Editing an antibody Fv against Stage III sporulation protein D

The target was Stage III sporulation protein D from Eubacteriales.

Target sequence: MNDYIEARVKEVAQYIIDTDATVREAAKKFGVGRNTIYLDITERLKEINPLMQAEISLILKSHKSEMHIRGGISTKSKFKGGQSL

Starting Fv, numbered sequentially along each chain: VH: EVQLLESGGGVVQPGGSLRLSCAASGFTDDFYSMNWVRQAPGRGLEWVSAISMSSIVIYYADSVKGRFTISRDNSKNTLYLQMNSLRAEDTAVYYCAKLLARYILLSGENDDDYWGQGTLVTVSS VL: DIVMTQSPLSLPVTPGEPASISCRSSQSLLSRNGISRLDWYLQKPGQSPQLLIYLASNRYSGVPDRFSGSGSGTDFTLKISRVEAEDVGVYYCMQSLKYPYTFGQGTRLEIK

Backbone model:
Amino acid sequence: MNDYIEARVKEVAQYIIDTDATVREAAKKFGVGRNTIYLDITERLKEINPLMQAEISLILKSHKSEMHIRGGISTKSKFKGGQSL
Amino acid sequence: EVQLLESGGGVVQPGGSLRLSCAASGFTDDFYSMNWVRQAPGRGLEWVSAISMSSIVIYYADSVKGRFTISRDNSKNTLYLQMNSLRAEDTAVYYCAKLLARYILLSGENDDDYWGQGTLVTVSS
Amino acid sequence: DIVMTQSPLSLPVTPGEPASISCRSSQSLLSRNGISRLDWYLQKPGQSPQLLIYLASNRYSGVPDRFSGSGSGTDFTLKISRVEAEDVGVYYCMQSLKYPYTFGQGTRLEIK
Repeated sequence: MNDYIEARVKEVAQYIIDTDATVREAAKKFGVGRNTIYLDITERLKEINPLMQAEISLILKSHKSEMHIRGGISTKSKFKGGQSL
Repeated sequence: EVQLLESGGGVVQPGGSLRLSCAASGFTDDFYSMNWVRQAPGRGLEWVSAISMSSIVIYYADSVKGRFTISRDNSKNTLYLQMNSLRAEDTAVYYCAKLLARYILLSGENDDDYWGQGTLVTVSS
Repeated sequence: DIVMTQSPLSLPVTPGEPASISCRSSQSLLSRNGISRLDWYLQKPGQSPQLLIYLASNRYSGVPDRFSGSGSGTDFTLKISRVEAEDVGVYYCMQSLKYPYTFGQGTRLEIK
């Protein structure tokens, strides 16, 4: 992982922790795709700082739970843990 | 060894402008945020603004939003605070600071807290 | 904004005696991982602030072990087991959970 990507991963992760931002919100903030943000805060972050990635996982689970509680967004029977953003 | 040195303070009339600079040297970390913190004479500390390494993420205290602009030039290792529409209540010593990174505290890695010596801004008629 | 309230604001101490400073936040400072985002600073006369304690209870590098921090959530305490003359200054708590970061009013520690 090159230094530019590593720096972005750290900055994106810090922003999400500071603001409770969603993947979509972070993608907009950083001017990159949602898929790039997701990769940054999962696989890439885990190589850099596994404990920070664990905190990010809690935040992502929180967003999924809120989306489900709001109703109408979740496709219940097909949703498997961690794949929804 | 890390050093932070503020400059650009002075006396200015209300409604005036100043640009503060903070020269940084000796950092070995490639990722860190920078902050401005101020202290009015005889008063406590007040956080003013923060900027991320890439300048993408910026925060301001409500008391300065719309009047102050934080920026950084990483090629010069310099942090800036452009202060416009200055008021008497902006009179303070202004510190640049690198505060402990939140991600370091999660990993158990060592991190450092650094403050400059401060530069005095006086806003008076 | 999270309001930080310190007590006492003035603390005269005889050298060699203990000192205790309280800090209370208007909201819980617990992050999602159960860590309280509360730091303690000392500003000695004529100097910039210097970090003493981070995350409620961890001593910063080079800080003497007579300094200790405790508390969680909304109530925090800084203790100095035996005050020395070099401990004179203003002590601040600061929360780093949410922007804007906020400080307590300060506690001025003085030698009687």

Every structure and every effect on binding here was a computational prediction, not a measurement.

The first design was heavy-chain Ile56Leu + Arg102Tyr. Ile56, in CDR-H2, lay against target Lys29 and Phe30, while Arg102, in CDR-H3, touched target Gln14 and formed a salt bridge with Asp18. Predicted binding held about steady, and the starting design stayed. Leu56 kept its neighbours and Tyr102 only grazed target Glu55; a new salt bridge from light-chain Arg32 to Glu55 may have offset the lost one.

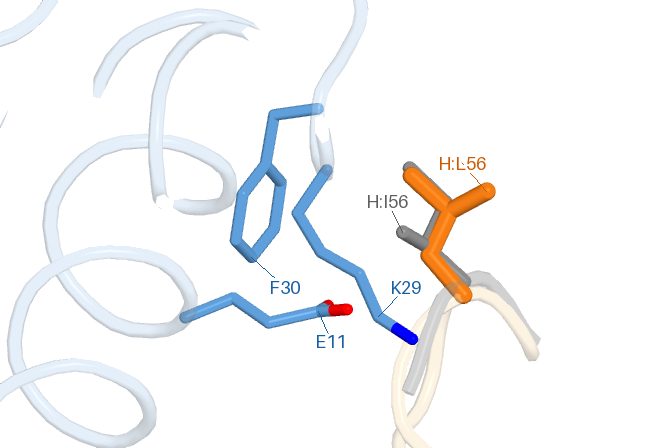
Heavy-chain Ile56Leu, with the old side chain gray, the new one orange, and target Glu11, Lys29 and Phe30 blue. Each close-up shows one of several predicted models, with close polar atoms joined by dashes; the description keeps to bonds found in a majority of the models.

Heavy-chain Met53Trp + Ser107Leu changed a CDR-H2 methionine that brushed target Glu11 and a CDR-H3 serine that brushed target Asn49 and Leu51. Modelled binding got better, and both edits were carried forward. Leu107 settled against target Asn49 and Pro50, while Trp53 still only skimmed Glu11. Heavy-chain Phe31 moved onto target Asp3 and Ala7, and heavy-chain Asp30 no longer sat near the like-charged Asp3. Added packing and reduced repulsion could both have helped.

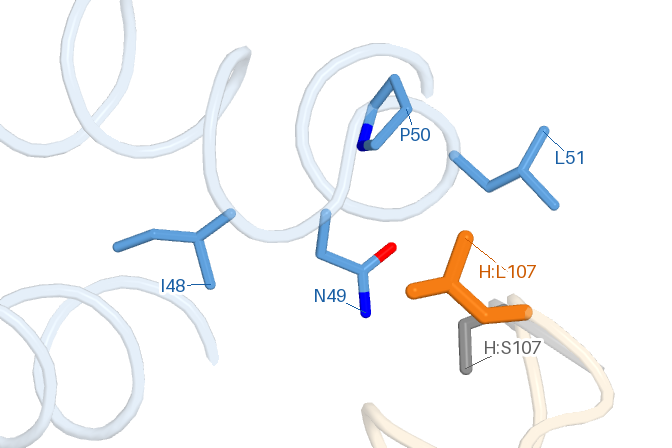
Heavy-chain Ser107Leu beside target Ile48, Asn49, Pro50 and Leu51.

Next came heavy-chain Tyr103Arg + light-chain Asn33Asp. The CDR-H3 tyrosine rested on target Met52, and the CDR-L1 asparagine just reached target Glu55. The pair was predicted to make a far looser binder than the best design so far. The Fv docked differently, with Arg103 hardly touching the target and Asp33 near target Asp20. Lost aromatic packing and repulsion between the aspartates were both plausible causes.

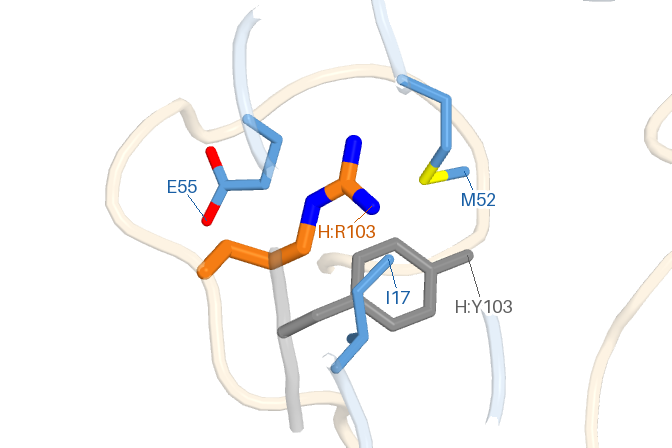
Heavy-chain Tyr103Arg near target Ile17, Met52 and Glu55, with the old binder laid onto the new pose.

Heavy-chain Ser52His + Val57Trp altered CDR-H2, where Ser52 hydrogen-bonded to target Glu11 and Val57 nestled against target Tyr15 and Phe30. Computed binding went down sharply. The Fv could not be placed reliably, so there were no new contacts to read, but both replacements may have been too bulky.

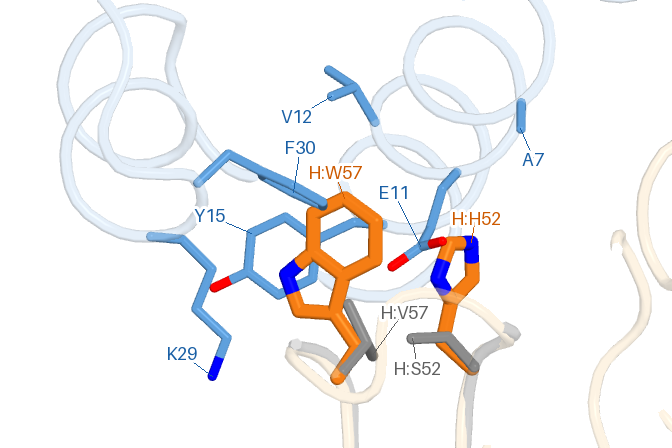
Heavy-chain Ser52His + Val57Trp laid onto the earlier pose, near target Glu11, Tyr15 and Phe30.

Heavy-chain Trp53Met reverted the tryptophan that skimmed target Glu11. With methionine back, the Fv was predicted to bind more loosely, so Trp53 stayed. Met53 made equally marginal contact, but the pose shifted, parting heavy-chain Phe31 from target Asp3 and light-chain Arg32 from target Glu55. This isolated a contribution from the tryptophan, perhaps in setting how the Fv sat.

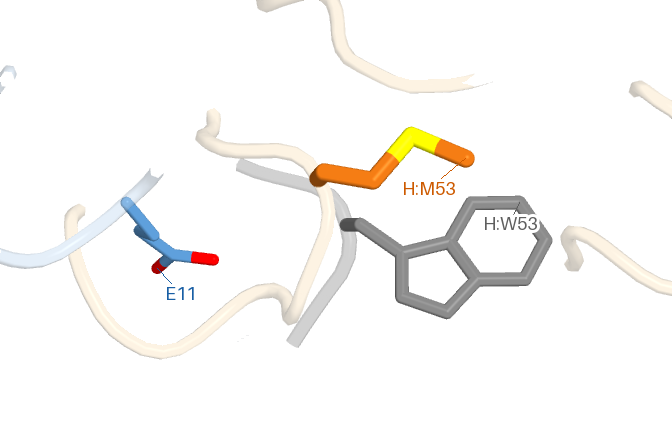
Heavy-chain Trp53Met beside target Glu11.

Heavy-chain Ile56Ser + Tyr103Phe replaced the isoleucine on target Lys29 and Phe30 and the tyrosine on target Met52. Predicted binding dropped steeply, and no dependable binding mode emerged. Losing the isoleucine's nonpolar bulk, the tyrosine's hydroxyl or both could have been responsible.

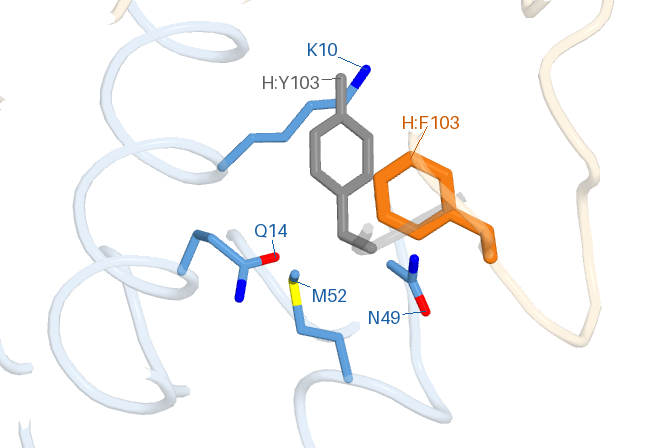
Heavy-chain Tyr103Phe laid onto the earlier pose, near target Lys10, Gln14, Asn49 and Met52.

Light-chain Arg37Lys exchanged a CDR-L1 residue that had no consistent contact with the target. Here modelled binding improved, and the edit was kept. Lys37 also stayed off the target, although heavy-chain Phe31 gained packing against target Tyr4. The contacts did not explain how this conservative swap helped; the effect was presumably indirect.

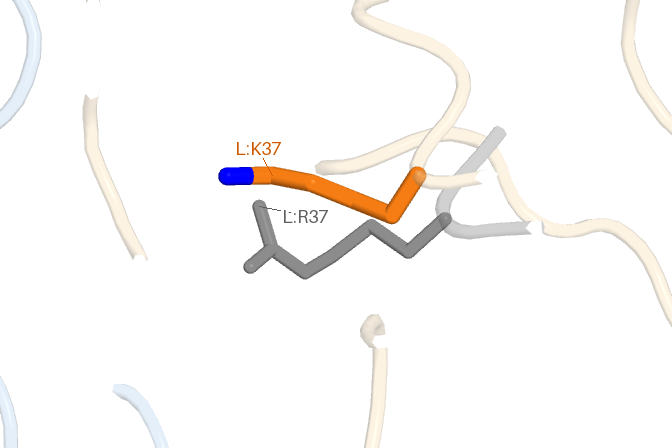
Light-chain Arg37Lys, with no target residue close enough to draw.

Heavy-chain Ser33Lys + light-chain Leu30Val changed positions in CDR-H1 and CDR-L1, neither in steady touch with the target. The predicted result was a much looser binder. Lys33 reached target Gln14 and formed a salt bridge with Asp18, while Val30 remained out of contact. The pose shifted, however: heavy-chain Phe31 left target Asp3 and Tyr4, and light-chain Arg32 lost its hydrogen bond to the target Ile17 backbone. The new salt bridge apparently could not repay those losses.

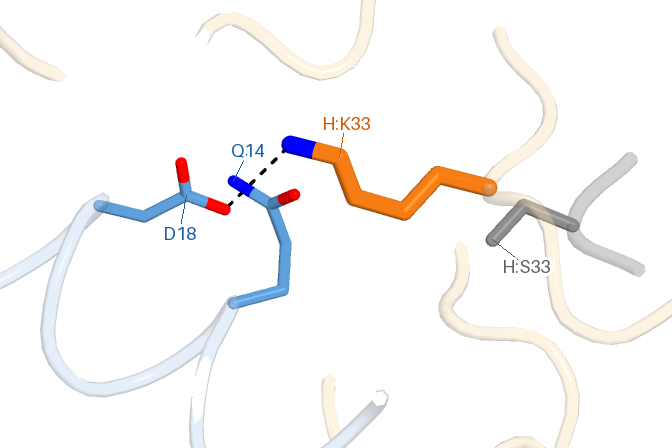
Heavy-chain Ser33Lys beside target Gln14 and Asp18.

Heavy-chain Val57Asp changed only the valine lying on target Tyr15 and Phe30. Computed binding fell a long way, and the complex had no trustworthy arrangement. A carboxylate against those aromatic rings would probably shed water without finding a compensating partner.

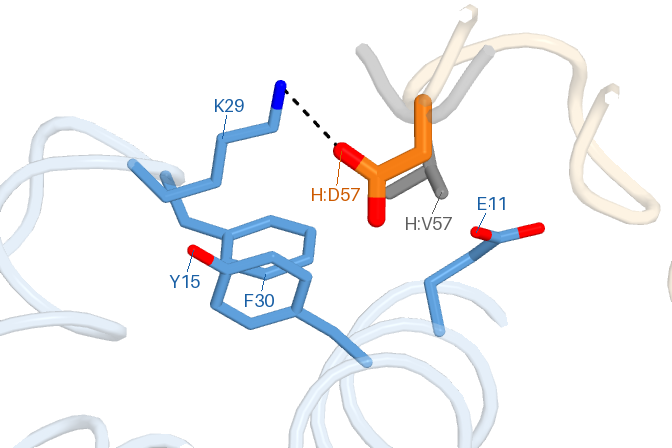
Heavy-chain Val57Asp with target Glu11, Tyr15, Lys29 and Phe30.

Heavy-chain Val57Tyr put a ring in place of that same valine on target Tyr15 and Phe30. With it, the Fv was expected to bind far more loosely, and its placement was again uncertain. Taken with the aspartate and tryptophan designs, this suggested a site needing a side chain both nonpolar and compact.

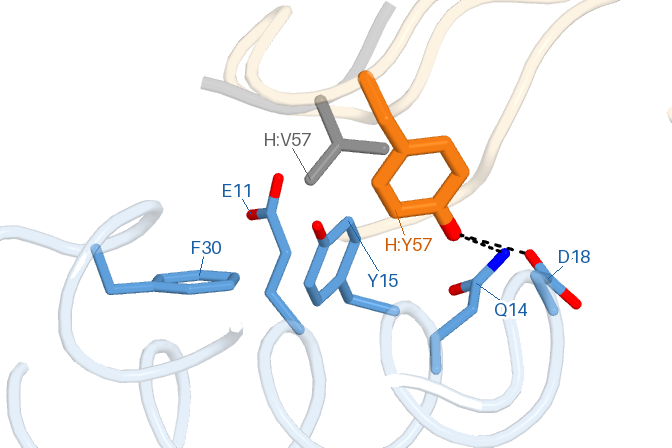
Heavy-chain Val57Tyr with target Glu11, Gln14, Tyr15, Asp18 and Phe30.

In heavy-chain Ser52Leu + Tyr59Pro, the serine had hydrogen-bonded to target Glu11, and the CDR-H2 tyrosine had lightly touched target Tyr15, Asp18 and Thr19. Predicted binding dropped heavily. Leu52 met Glu11 without a hydrogen bond, Pro59 made no lasting contact, and the shifted pose pulled heavy-chain Val57 off its aromatic partners. The missing hydroxyl or proline's constraint on the backbone might have unseated the loop.

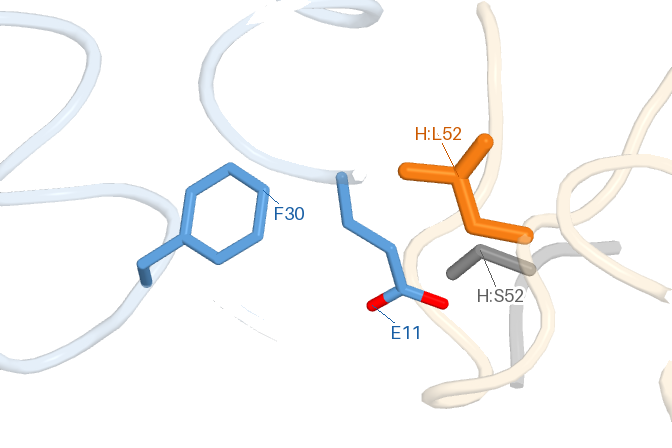
Heavy-chain Ser52Leu beside target Glu11 and Phe30.

Heavy-chain Asn110Arg + light-chain Asn33Met followed. Asn110, in CDR-H3, had no regular target partner, while Asn33 by now hydrogen-bonded to the backbone of target Leu51. Modelled binding got better, and this became the best design so far. Met33 lay along target Ala54 and Glu55, and Arg110 stayed clear. Heavy-chain Trp53 gained packing on target Glu11 and a hydrogen bond to the Ala7 backbone, and heavy-chain Tyr59 closed onto target Thr19. Flexible, nonpolar methionine plausibly suited the helix surface, though an indirect effect of Arg110 could not be excluded.

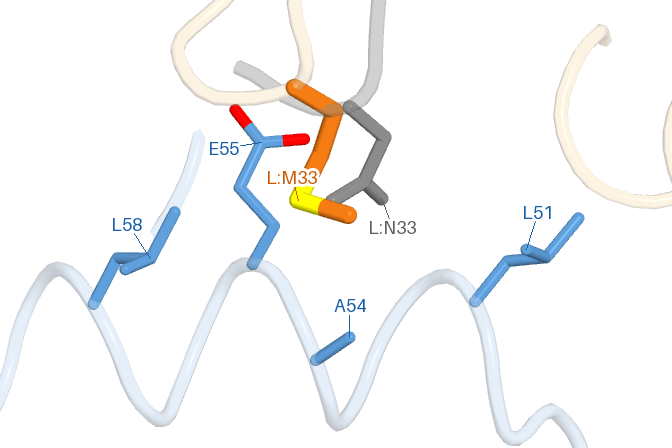
Light-chain Asn33Met beside target Leu51, Ala54, Glu55 and Leu58.

Heavy-chain Tyr59Met + light-chain Arg32Lys replaced the tyrosine on target Thr19 and a CDR-L1 arginine that formed salt bridges with target Asp20 and Glu55, bonded to the Ile17 backbone and leaned on Ile59. This made a looser binder in the prediction. Met59 scarcely reached Thr19, and Lys32 lay against target Leu58, Ile59 and Ser62, with a backbone hydrogen bond to Glu55 but no salt bridges. Charge alone seemed not to replace arginine's broad guanidinium group, although losing the tyrosine may also have mattered.

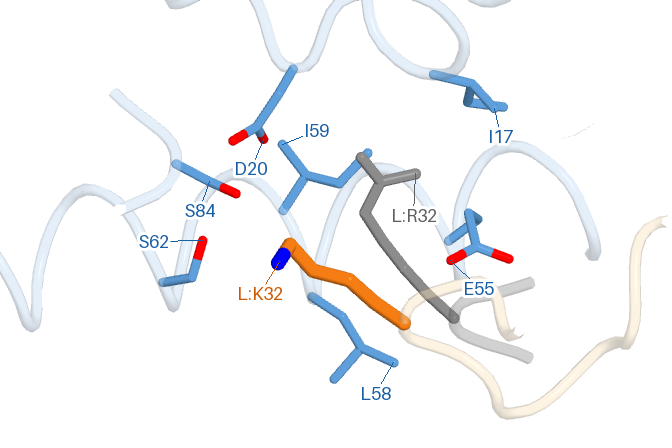
Light-chain Arg32Lys among target Ile17, Asp20, Glu55, Leu58, Ile59 and Ser62.

Heavy-chain Ser54Gly removed a CDR-H2 side chain that hydrogen-bonded to target Glu11. Computed binding went far down. Gly54 bonded to Glu11 through its backbone, and the Fv took a different pose. The hydroxyl probably helped anchor the loop, and glycine's flexibility may have added to the cost.

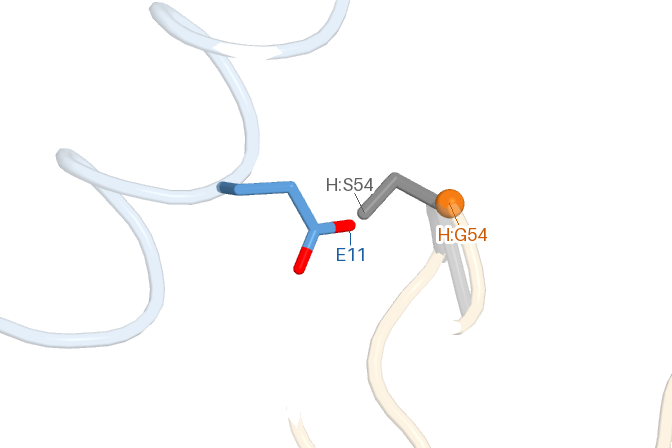
Heavy-chain Ser54Gly beside target Glu11, with the old binder laid onto the new pose.

Heavy-chain Ser54Thr + light-chain Met33Val changed that serine on target Glu11 and the methionine on target Ala54 and Glu55. With both in place, the Fv was predicted to bind about as before, and neither was kept. Thr54 preserved the hydrogen bond, consistent with the hydroxyl being what mattered. Val33 still touched Glu55, and a regained salt bridge from heavy-chain Arg102 to target Asp18 may have balanced contacts lost elsewhere.

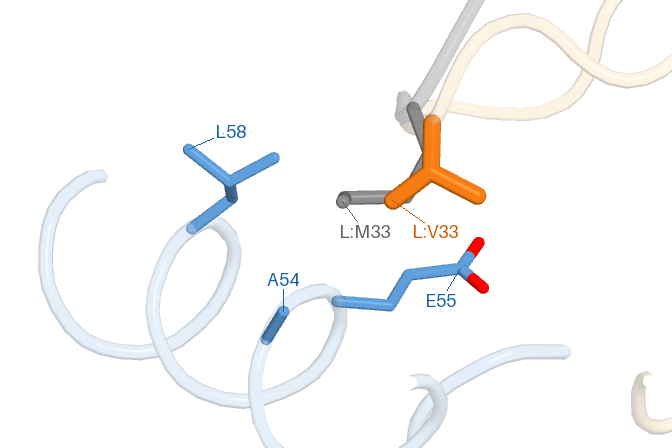
Light-chain Met33Val beside target Ala54, Glu55 and Leu58.

Heavy-chain Phe31Leu + Ile56Leu replaced the CDR-H1 ring covering target Asp3, Tyr4 and Ala7, and the isoleucine on target Lys29 and Phe30. Predicted binding dropped. Leu31 reached only Ala7, the pose shifted, and heavy-chain Trp53 lost its hydrogen bonds to the target. Leu56 behaved as in the first design, so the lost ring was the likelier cause, though neither edit was tested alone.

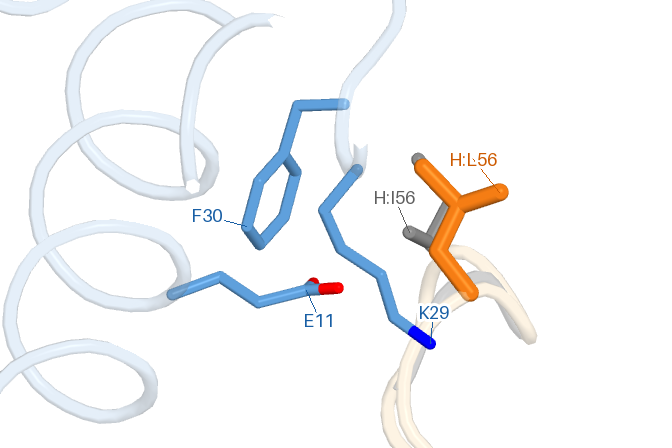
Heavy-chain Ile56Leu beside target Glu11, Lys29 and Phe30.

Heavy-chain Ile56Thr + light-chain Arg32Ile changed the same isoleucine and the arginine spanning target Asp20 and Glu55. Modelled binding got worse. Thr56 still met target Lys29 and Phe30, whereas Ile32 rested on target Glu55, Leu58 and Ile59 without polar bonds. Heavy-chain Tyr103 also lost its backbone hydrogen bond to target Asn49. As with lysine, packing seemed a poor substitute for the arginine's network, though the more polar Thr56 could have shared the blame.

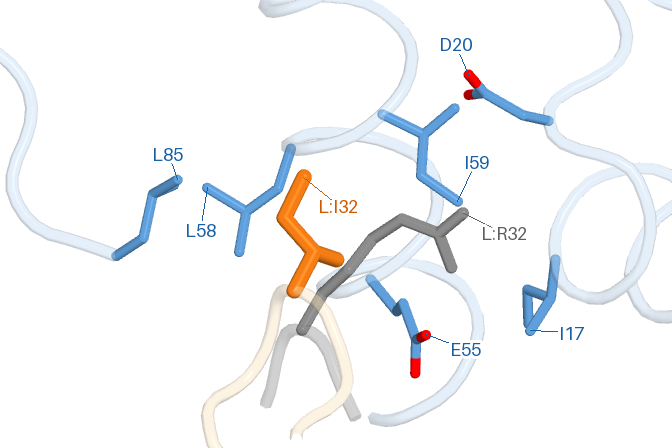
Light-chain Arg32Ile among target Ile17, Asp20, Glu55, Leu58 and Ile59.

The best design overall carried heavy-chain Met53Trp + Ser107Leu + Asn110Arg and light-chain Asn33Met + Arg37Lys. It was predicted to bind far better than the start, with a confidently modelled interface.

Final sequence: VH: EVQLLESGGGVVQPGGSLRLSCAASGFTDDFYSMNWVRQAPGRGLEWVSAISWSSIVIYYADSVKGRFTISRDNSKNTLYLQMNSLRAEDTAVYYCAKLLARYILLLGERDDDYWGQGTLVTVSS VL: DIVMTQSPLSLPVTPGEPASISCRSSQSLLSRMGISKLDWYLQKPGQSPQLLIYLASNRYSGVPDRFSGSGSGTDFTLKISRVEAEDVGVYYCMQSLKYPYTFGQGTRLEIK

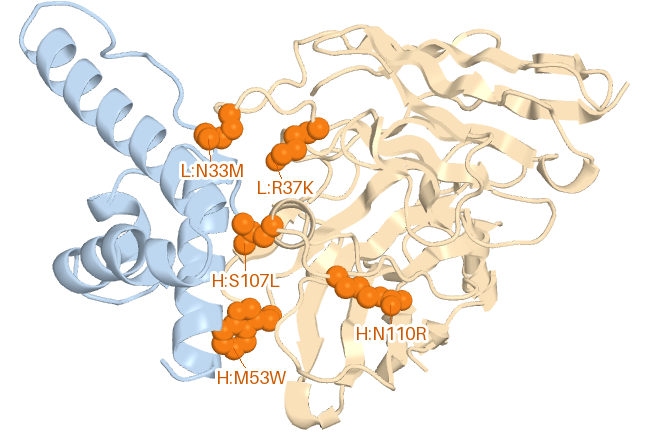
The whole final complex, with the target pale blue, the binder pale orange and side chains that differ from the start as orange spheres.

The predictions favored a binder anchored through heavy-chain CDR-H2: small hydroxyl side chains at 52 and 54 for target Glu11, tryptophan at 53 over target Tyr4, Ala7 and Glu11, Ile56 on target Lys29 and Phe30, and a compact, nonpolar Val57 against target Tyr15 and Phe30. On the less direct evidence of paired edits, they also favored heavy-chain Phe31 near the target's N-terminus, heavy-chain Tyr59 on target Thr19, and heavy-chain Tyr103 and Leu107 over target Asn49 to Met52. In the light chain they preferred arginine at 32 between target Asp20 and Glu55, a nonpolar residue at 33 and, for unclear reasons, lysine at 37. They argued against charge or bulk at heavy-chain 57, removing the hydroxyls around target Glu11, placing an acid near target Asp20, and gaining a salt bridge at the price of the established pose.